# Side-chain swaps in a minibinder against a DUF2480 family protein

The target is a DUF2480 family protein from Bacteroidota.

Target sequence: MESIPNKIANSGLITIDLEDYYINGERMQLDIAPWLFEGIILKEKDFRQHVKDHNWSQYQDAYVSVHCSEDAIIPQWAYMLLSSALAPHANRVIYGNAEVLETVLMEEALQKADLSEYHDKRIILKGCGHLPIPPQAYMKMVSLLQPLAKSIMFGEACSTVPIYKKK

Starting binder sequence: NRERRKAALAEAAPRFFRKLGFDAEADKEQLSRRLEKAVTSKPSRRFLRRLLRLAEKYDDDDDEVSEQLIEALKKLLR

Folding the sequences together gives this model.
């Protein structure tokens, strides 16, 4: 199979795909709204009984986000109890919804990345994919690359949006 | 007036929840914070309506605690 001639093959141009930094693994949500007294307020005795009775092993090796879908004030100690119960099982526990979980996971993955190979390179940060890459990941990558790169563009080689150019 | 209605709720609701077994120190703190939020300058009408339904669920003819809360809530929701 022959490759199509490609203008991005000139030296110094590199494409980065944020999907390469995506942490694979099971995502799970823990919503404590069903544990509220009459659906409206947290009662400590009832909540501690729910924590005691809950099957925590279902979260083994999962990436877990914890929240309350009801409009109730949840005290911090309640979330601390959930974090403690999840700690022996989950790979990661965060407060929030699924979007927050993806944001945190991607932030952590990019913070650990070695980007030194992109020094003085012209970067295309690839758009379009099928994984749920949050907007924060794009913003974080610009923040990390701007001190290193010659330029940053978004999109595809033949259709780019300029973002940054070193002066 | 609005301030008298808020004060009536702040008196009635703790009595009602103590009847329902909210007697731990953490429960009292939780209730106090929730009630304060519910009656601030932009009261939560959704919470007040849900609380009214709860008070009616636990009401009986001789239960002055539940009736006190029902009355306070109806005035705030007017």
């Amino acid at each position: 199979m022959e490759s199509i001639p490609n203008k991005i093959a000139n030296s110094g141009l590199i494409t980065i795909d944020l999907e390469d930094y995506y942490i694979n693994g099971e995502r799970m949500q823990l919503d404590i709204a069903p544990w509220l007294f009459e659906g409206i307020i947290l009662k400590e005795k009832d909540f501690r009984q729910h924590v005691k009775d809950h099957n925590w092993s279902q979260y083994q090796d999962a990436y877990v986000s914890v929240h309350c879908s009801e409009d109730a004030i949840i005290p911090q100690w309640a979330y601390m109890l959930l974090s403690s119960a999840l700690a022996p099982h989950a790979n990661r526990v965060i407060y929030g919804n699924a979007e927050v979980l993806e944001t945190v996971l991607m932030e952590e993955a990019l913070q650990k990345a070695d980007l030194s190979e992109y020094h003085d390179k012209r970067i295309i940060l690839k758009g379009c994919g099928h994984l749920p890459i949050p907007p924060q990941a794009y913003m974080k990558m610009v923040s990390l690359l701007q001190p290193l790169a010659k330029s940053i563009m978004f999109g595809e080689a033949c259709s780019t949006v300029p973002i940054y150019k070193k002066k | 007036n609005r301030e008298r209605r808020k004060a009536a709720l702040a008196e009635a609701a703790p009595r009602f929840f103590r009847k329902l077994g909210f007697d731990a120190e953490a429960d009292k703190e939780q209730l106090s914070r929730r009630l304060e939020k519910a009656v601030t300058s932009k009261p939560s009408r959704r919470f007040l309506r849900r609380l009214l339904r709860l008070a009616e669920k636990y009401d009986d003819d001789d239960d002055e605690v539940s009736e006190q809360l029902i009355e306070a809530l109806k005035k705030l929701l007017r």

All structures here are computer models, and every effect on binding is predicted from them rather than measured.

## 1. L54F

The L54F mutant is predicted to bind far more weakly than the starting design. Leu54, in the binder's third helix, rests against the target's Glu38. With phenylalanine there, the complex cannot be modelled reliably, perhaps because the rigid ring needs more room than this spot offers.

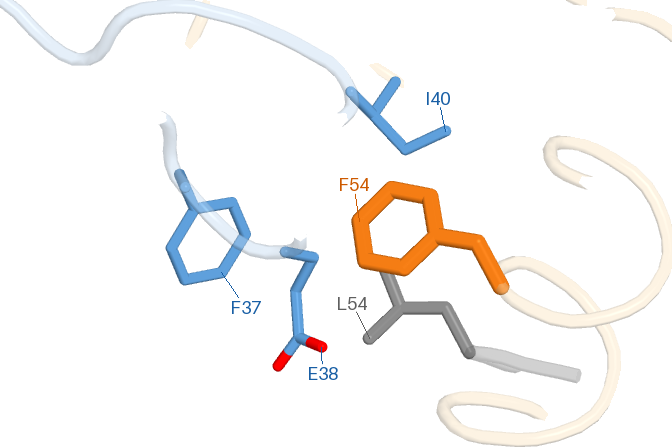
L54F near target Phe37, Glu38 and Ile40, with the old side chain gray, the new one orange and target residues blue. Dashes in these pictures mark polar contacts in a single prediction; the text goes by what most predictions agree on, which may be fewer bonds.

## 2. F22L

Swapping in leucine, F22L, is predicted to diminish binding. Phe22 sits in a binder loop and lies against the target's Phe37, Ile41 and Lys43. Leucine is also hydrophobic, but the mutant's placement is uncertain. A smaller, branched side chain probably cannot cover this patch as a flat ring does.

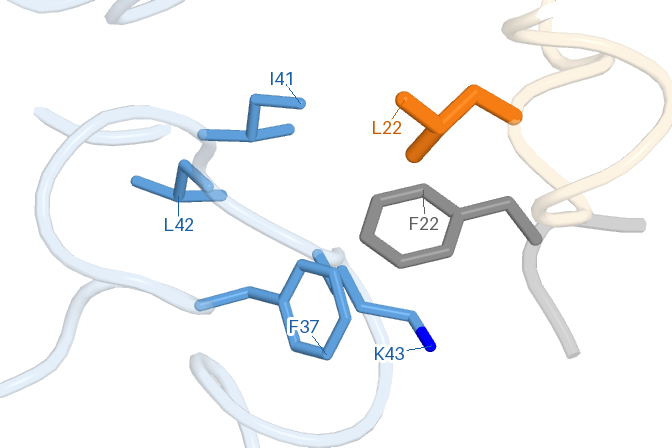
F22L beside target Phe37, Ile41, Leu42 and Lys43.

## 3. G21W, R33I and R50W

With G21W, R33I and R50W together, predicted binding is greatly reduced. The binder's Gly21 and Arg33 only graze the target, whereas its Arg50, in helix 3, forms a salt bridge with target Glu70, hydrogen-bonds to the Gly39 backbone and leans on Ile40. Tryptophan cannot supply that charge, making it a likely culprit, although the swaps are not separated and no dependable complex emerges.

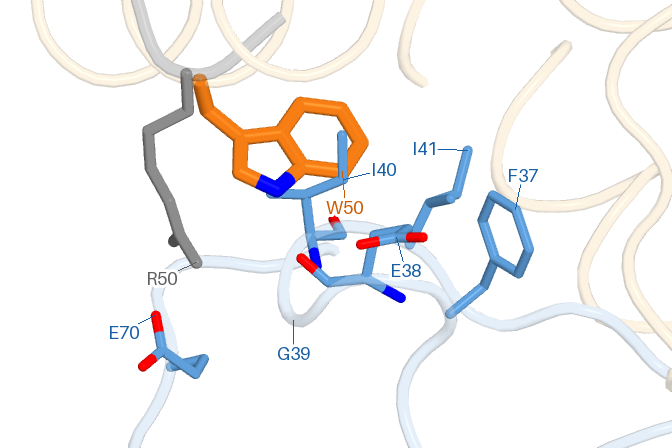
R50W overlaid on the earlier pose, near target Gly39, Ile40 and Glu70.

## 4. A24V, R33M and R50L

The mutant combining A24V, R33M and R50L is a much poorer predicted binder, with no settled position on the target. Binder loop residue Ala24, like Arg33, is peripheral, just brushing target Glu44. Leucine at 50 can offer neither the salt bridge nor the hydrogen bond, which again casts suspicion on the loss of Arg50 without isolating it.

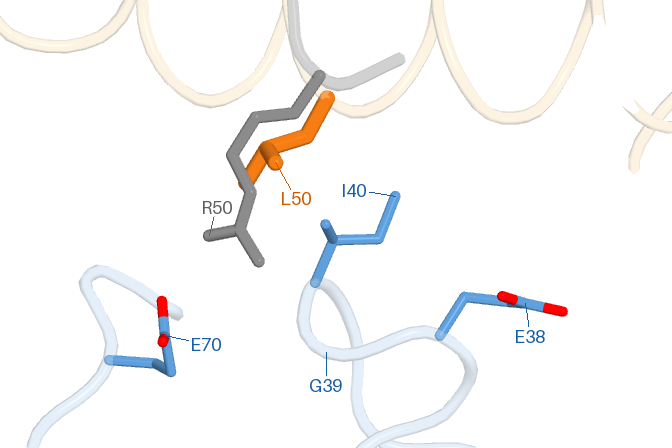
R50L overlaid on the earlier pose, near target Glu38, Gly39, Ile40 and Glu70.

## 5. F17Q

F17Q is predicted to diminish binding sharply. Phe17, in the binder's first helix, makes only glancing contact with target Ile41, too little to explain why the mutant cannot be placed reliably. The ring may support the binder's own hydrophobic core, a role that suits polar glutamine poorly.

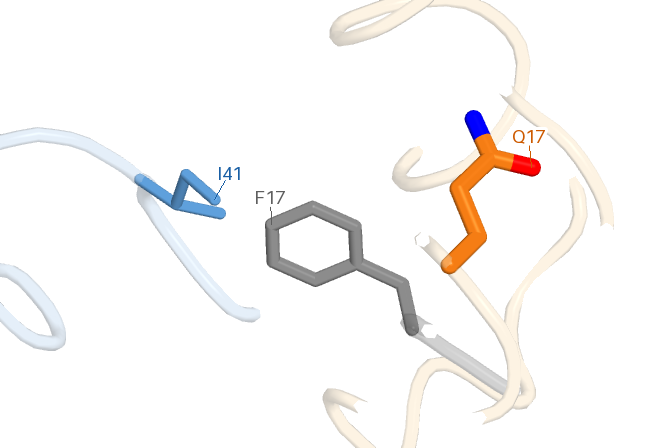
F17Q beside target Ile41.

## 6. F47K

Predicted binding is heavily reduced by F47K. Phe47, in binder helix 3, covers the target's Ile40, and the mutant has no trustworthy bound arrangement. Burying a charged amine against a hydrocarbon side chain is costly, which plausibly accounts for the loss.

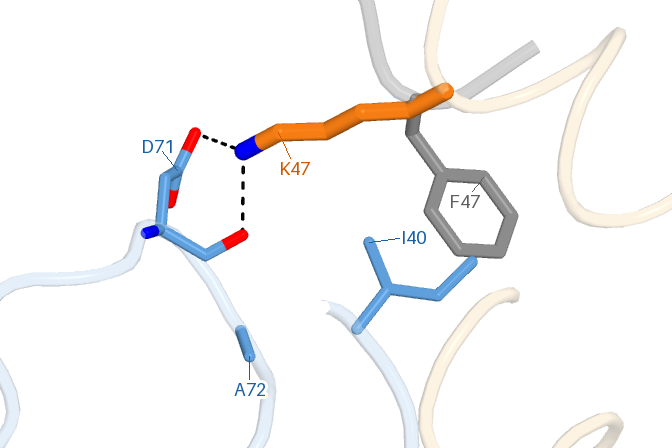
F47K near target Ile40, Asp71 and Ala72.

## 7. F22Y

The F22Y mutant is predicted to bind much more weakly. Tyrosine adds just a hydroxyl to the ring that meets target Phe37, Ile41 and Lys43, yet the modelled complex becomes unreliable. Taken with F22L, this suggests a site sensitive to both shape and polarity.

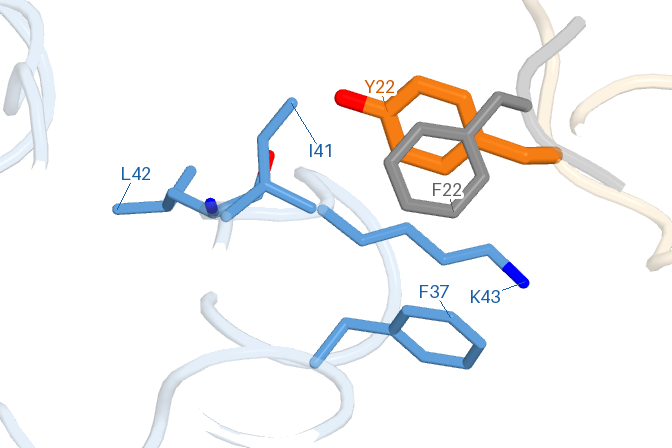
F22Y overlaid on the earlier pose, beside target Phe37, Ile41, Leu42 and Lys43.

## 8. Q30A

Q30A is predicted to boost binding, and the mutant becomes the best design so far. Gln30, in binder helix 2, touches target Ile41 and Pro75 and hydrogen-bonds to the Ile73 backbone. Alanine gives up that bond and nestles against Ile74 and Pro75.

The interface also shifts elsewhere. Binder Phe17 now engages target Ile41 and Ile73, and binder Leu31 reaches Ile73. Meanwhile, binder Leu20 loses its contacts with target Phe37 and Lys43, and binder Ala26 eases away from Trp77. The small side chain seems to let the binder settle more snugly on the isoleucines.

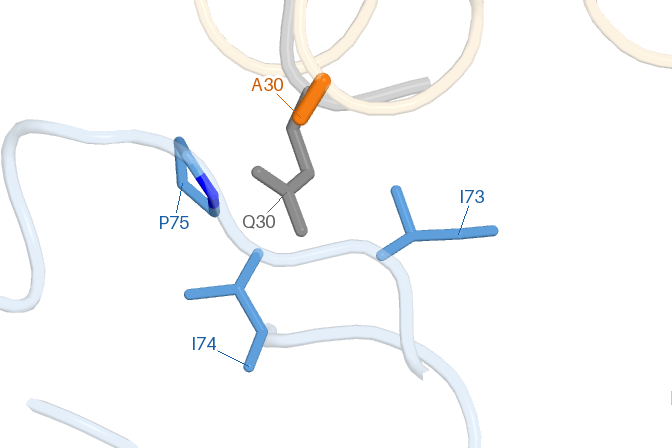
Q30A with the old binder overlaid on the new pose, beside target Ile73, Ile74 and Pro75.

## 9. L20I

Adding L20I gives a far poorer predicted binder than Q30A alone. Leu20, in binder helix 1, now only skims target Phe37, so its contacts do not explain the mutant's uncertain placement. Isoleucine branches closer to the backbone and might disturb the helix.

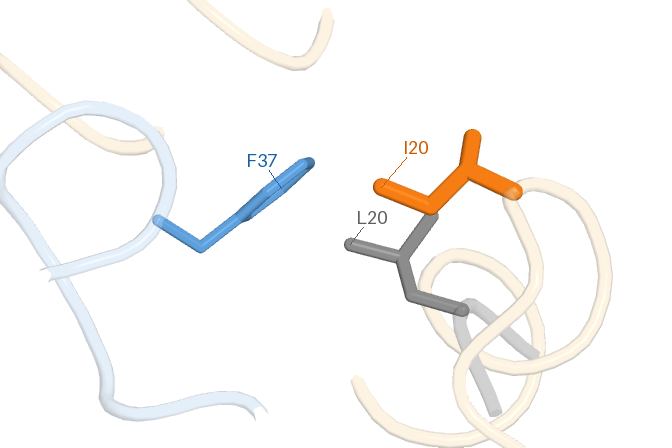
L20I beside target Phe37.

## 10. L31I

With L31I, predicted binding is improved, and the swap is carried forward alongside Q30A. Leu31, in binder helix 2, contacts target Ile73, while isoleucine reaches both Ile73 and Ile41. The two side chains are isomers, so the gain probably comes from a shape better matched to this hydrophobic pair.

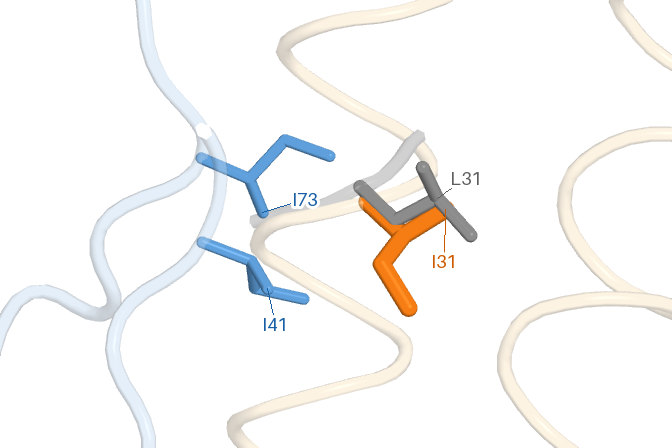
L31I beside target Ile41 and Ile73.

## 11. K75E

K75E leaves predicted binding essentially unchanged and is not kept. Position 75 lies in the binder's fourth helix, where neither lysine nor glutamate makes lasting contact with the target. That likely explains why even a charge reversal matters so little.

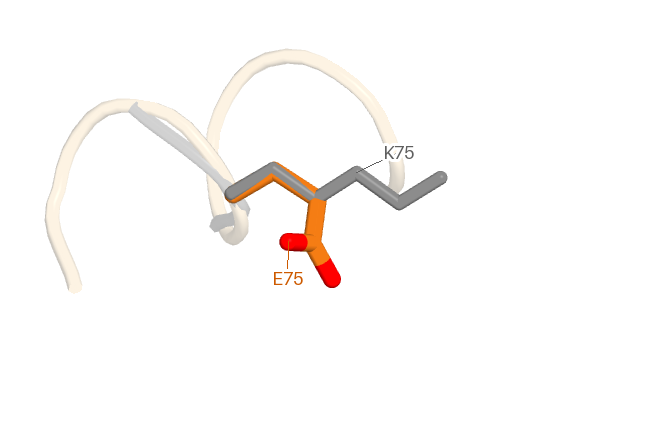
K75E, with no target residue close enough to be drawn.

## 12. F22M, D27F and L51I

Together, F22M, D27F and L51I are predicted to diminish binding severely, and no credible complex results. Methionine removes the binder's ring from target Phe37, Ile41 and Lys43. Phenylalanine adds bulk in helix 2, where Asp27 hardly reaches target Leu42, and isoleucine reshapes a helix 3 contact with target Ile40. Earlier mutants make position 22 a suspect, but any of these swaps could contribute.

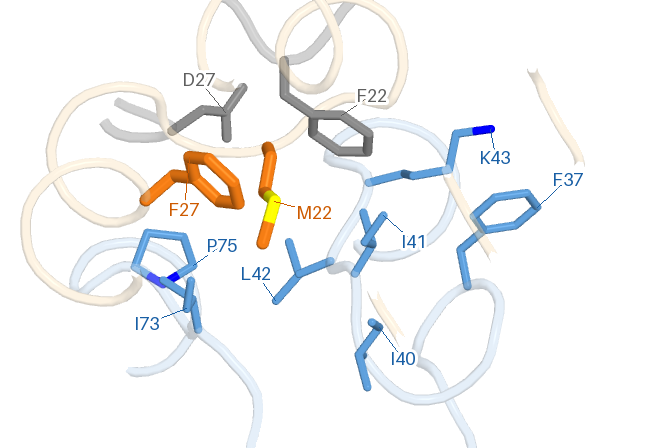
F22M and D27F near target Phe37, Ile41, Leu42, Lys43 and Pro75.

## 13. A26L

The A26L mutant is predicted to bind far more weakly than the best design so far. Ala26, in binder helix 2, sits at the fringe of target Pro75 and Trp77. Leucine gains no firmer hold on either, and binder Arg33 loses its contact with target Gln76. The extra bulk may nudge the helix, though these small changes hardly explain so large a drop.

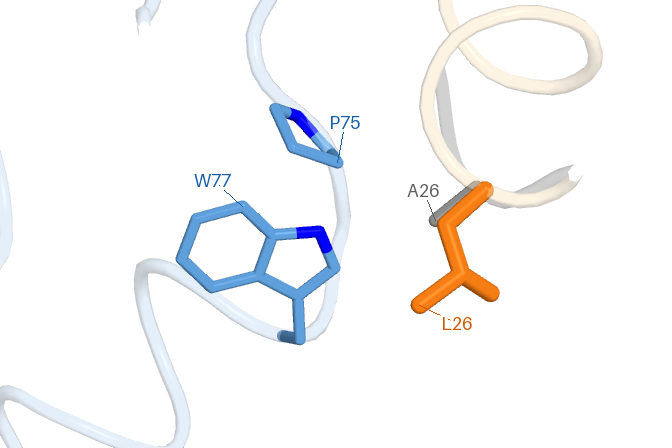
A26L beside target Pro75 and Trp77.

## 14. F17Y, D27R and I31K

Predicted binding is strongly reduced when F17Y, D27R and I31K are combined, and the binder's position becomes doubtful. Its Phe17 and Ile31 both lie against target Ile41 and Ile73, so the swaps bring a hydroxyl and a charge to a hydrophobic patch, with another positive charge nearby at 27. This mismatch is a plausible cause, but the blame cannot be divided.

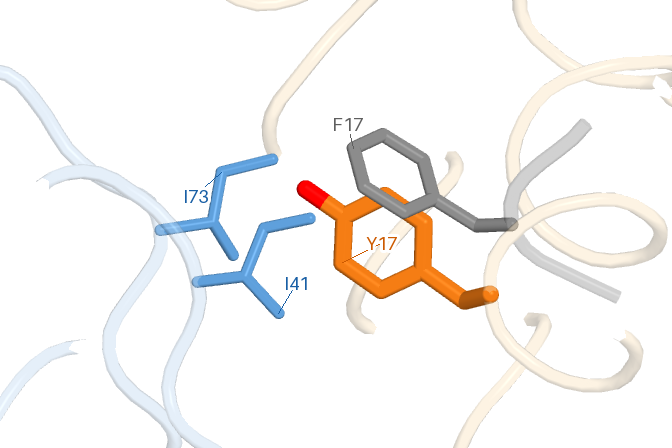
F17Y beside target Ile41 and Ile73.

## 15. D27L, R34Q and S44H

The mutant carrying D27L, R34Q and S44H is predicted to bind more tightly and becomes the best design so far. In binder helix 2, Leu27 lies against target Ile41 and Pro75, whereas aspartate only brushed Leu42. Gln34 gives up arginine's salt bridge to target Asp71 but fits along Asp71, Ala72 and Ile73. In helix 3, His44 presses against Asp71 and hydrogen-bonds to it, where serine scarcely reached.

Binder Phe17 and Leu54 also gain contact with target Ile40. In exchange, binder Ile31 parts from Ile41, Arg33 from Gln76 and Arg46 from its salt-bridge partner Glu70. Wider hydrophobic coverage and a new partner for Asp71 may outweigh these losses, though the credit belongs to the set of swaps.

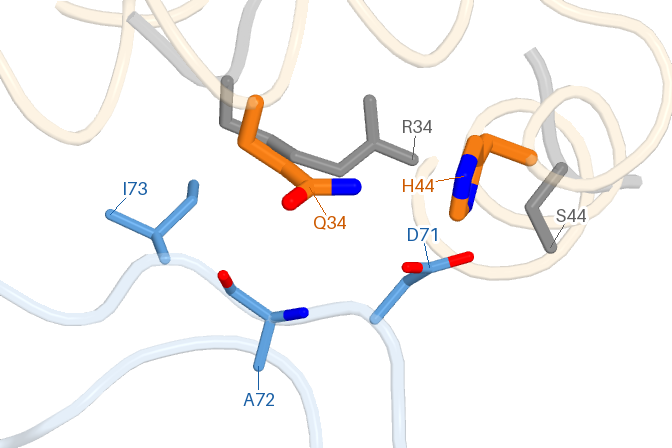
R34Q and S44H beside target Asp71, Ala72 and Ile73.

## 16. F22Q, R33F and R50Y

F22Q, R33F and R50Y together yield a much poorer predicted binder that cannot be docked with any certainty. Glutamine replaces the binder's ring at 22. Phenylalanine cannot repeat Arg33's hydrogen bond to the target's Ile74 backbone. Tyrosine lacks the charged group with which Arg50 bridges to target Glu70 and bonds to the Gly39 and Asp71 backbones. Each loss could matter.

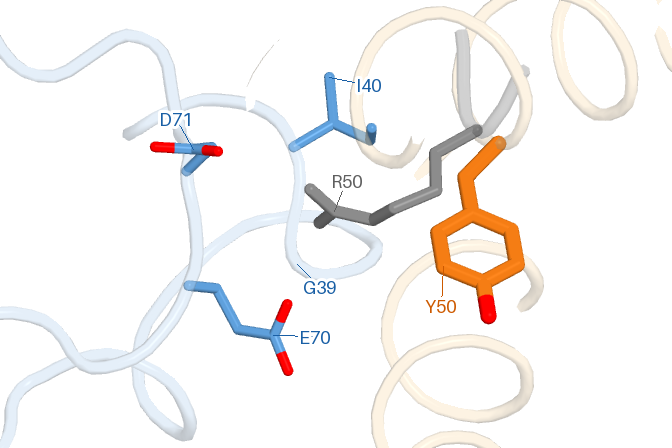
R50Y overlaid on the earlier pose, near target Gly39, Ile40, Glu70 and Asp71.

## What the predictions favor

The best design overall is mutant 15, which carries D27L, Q30A, L31I, R34Q and S44H. It is predicted to bind far more tightly than the starting design, and its interface is modelled with confidence.

Final binder sequence: NRERRKAALAEAAPRFFRKLGFDAEALKEAISRQLEKAVTSKPHRRFLRRLLRLAEKYDDDDDEVSEQLIEALKKLLR

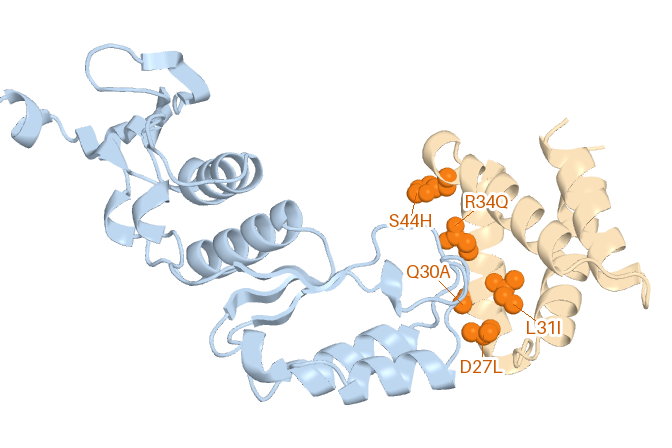
The final complex, with the target pale blue, the binder pale orange and side chains that differ from the start as orange spheres.

The predictions favor close hydrophobic coverage of the target's Phe37, Ile40, Ile41, Ile73 and Pro75. On the binder, this means phenylalanine at 17, 22 and 47, leucine at 54, isoleucine at 31 and a small alanine at 30. Leucine at 27 joins this surface, although it is tested only with other swaps.

Around that surface, the target's acidic residues take polar partners. Binder Arg50 pairs with Glu70, Lys37 and His44 with Asp71, and Lys57 and Tyr58 with Glu38. Binder Gln34 lies alongside Asp71, while Arg33 and Arg50 bond to the target's backbone. Every mutant lacking Arg50 is a far poorer predicted binder, though each has other swaps too.

The models argue against polar or charged groups on the hydrophobic patch, extra bulk at binder positions 26 and 54, and replacing Phe22. Even swapping leucine for isoleucine needs care, since it is favored at 31 and strongly disfavored at 20.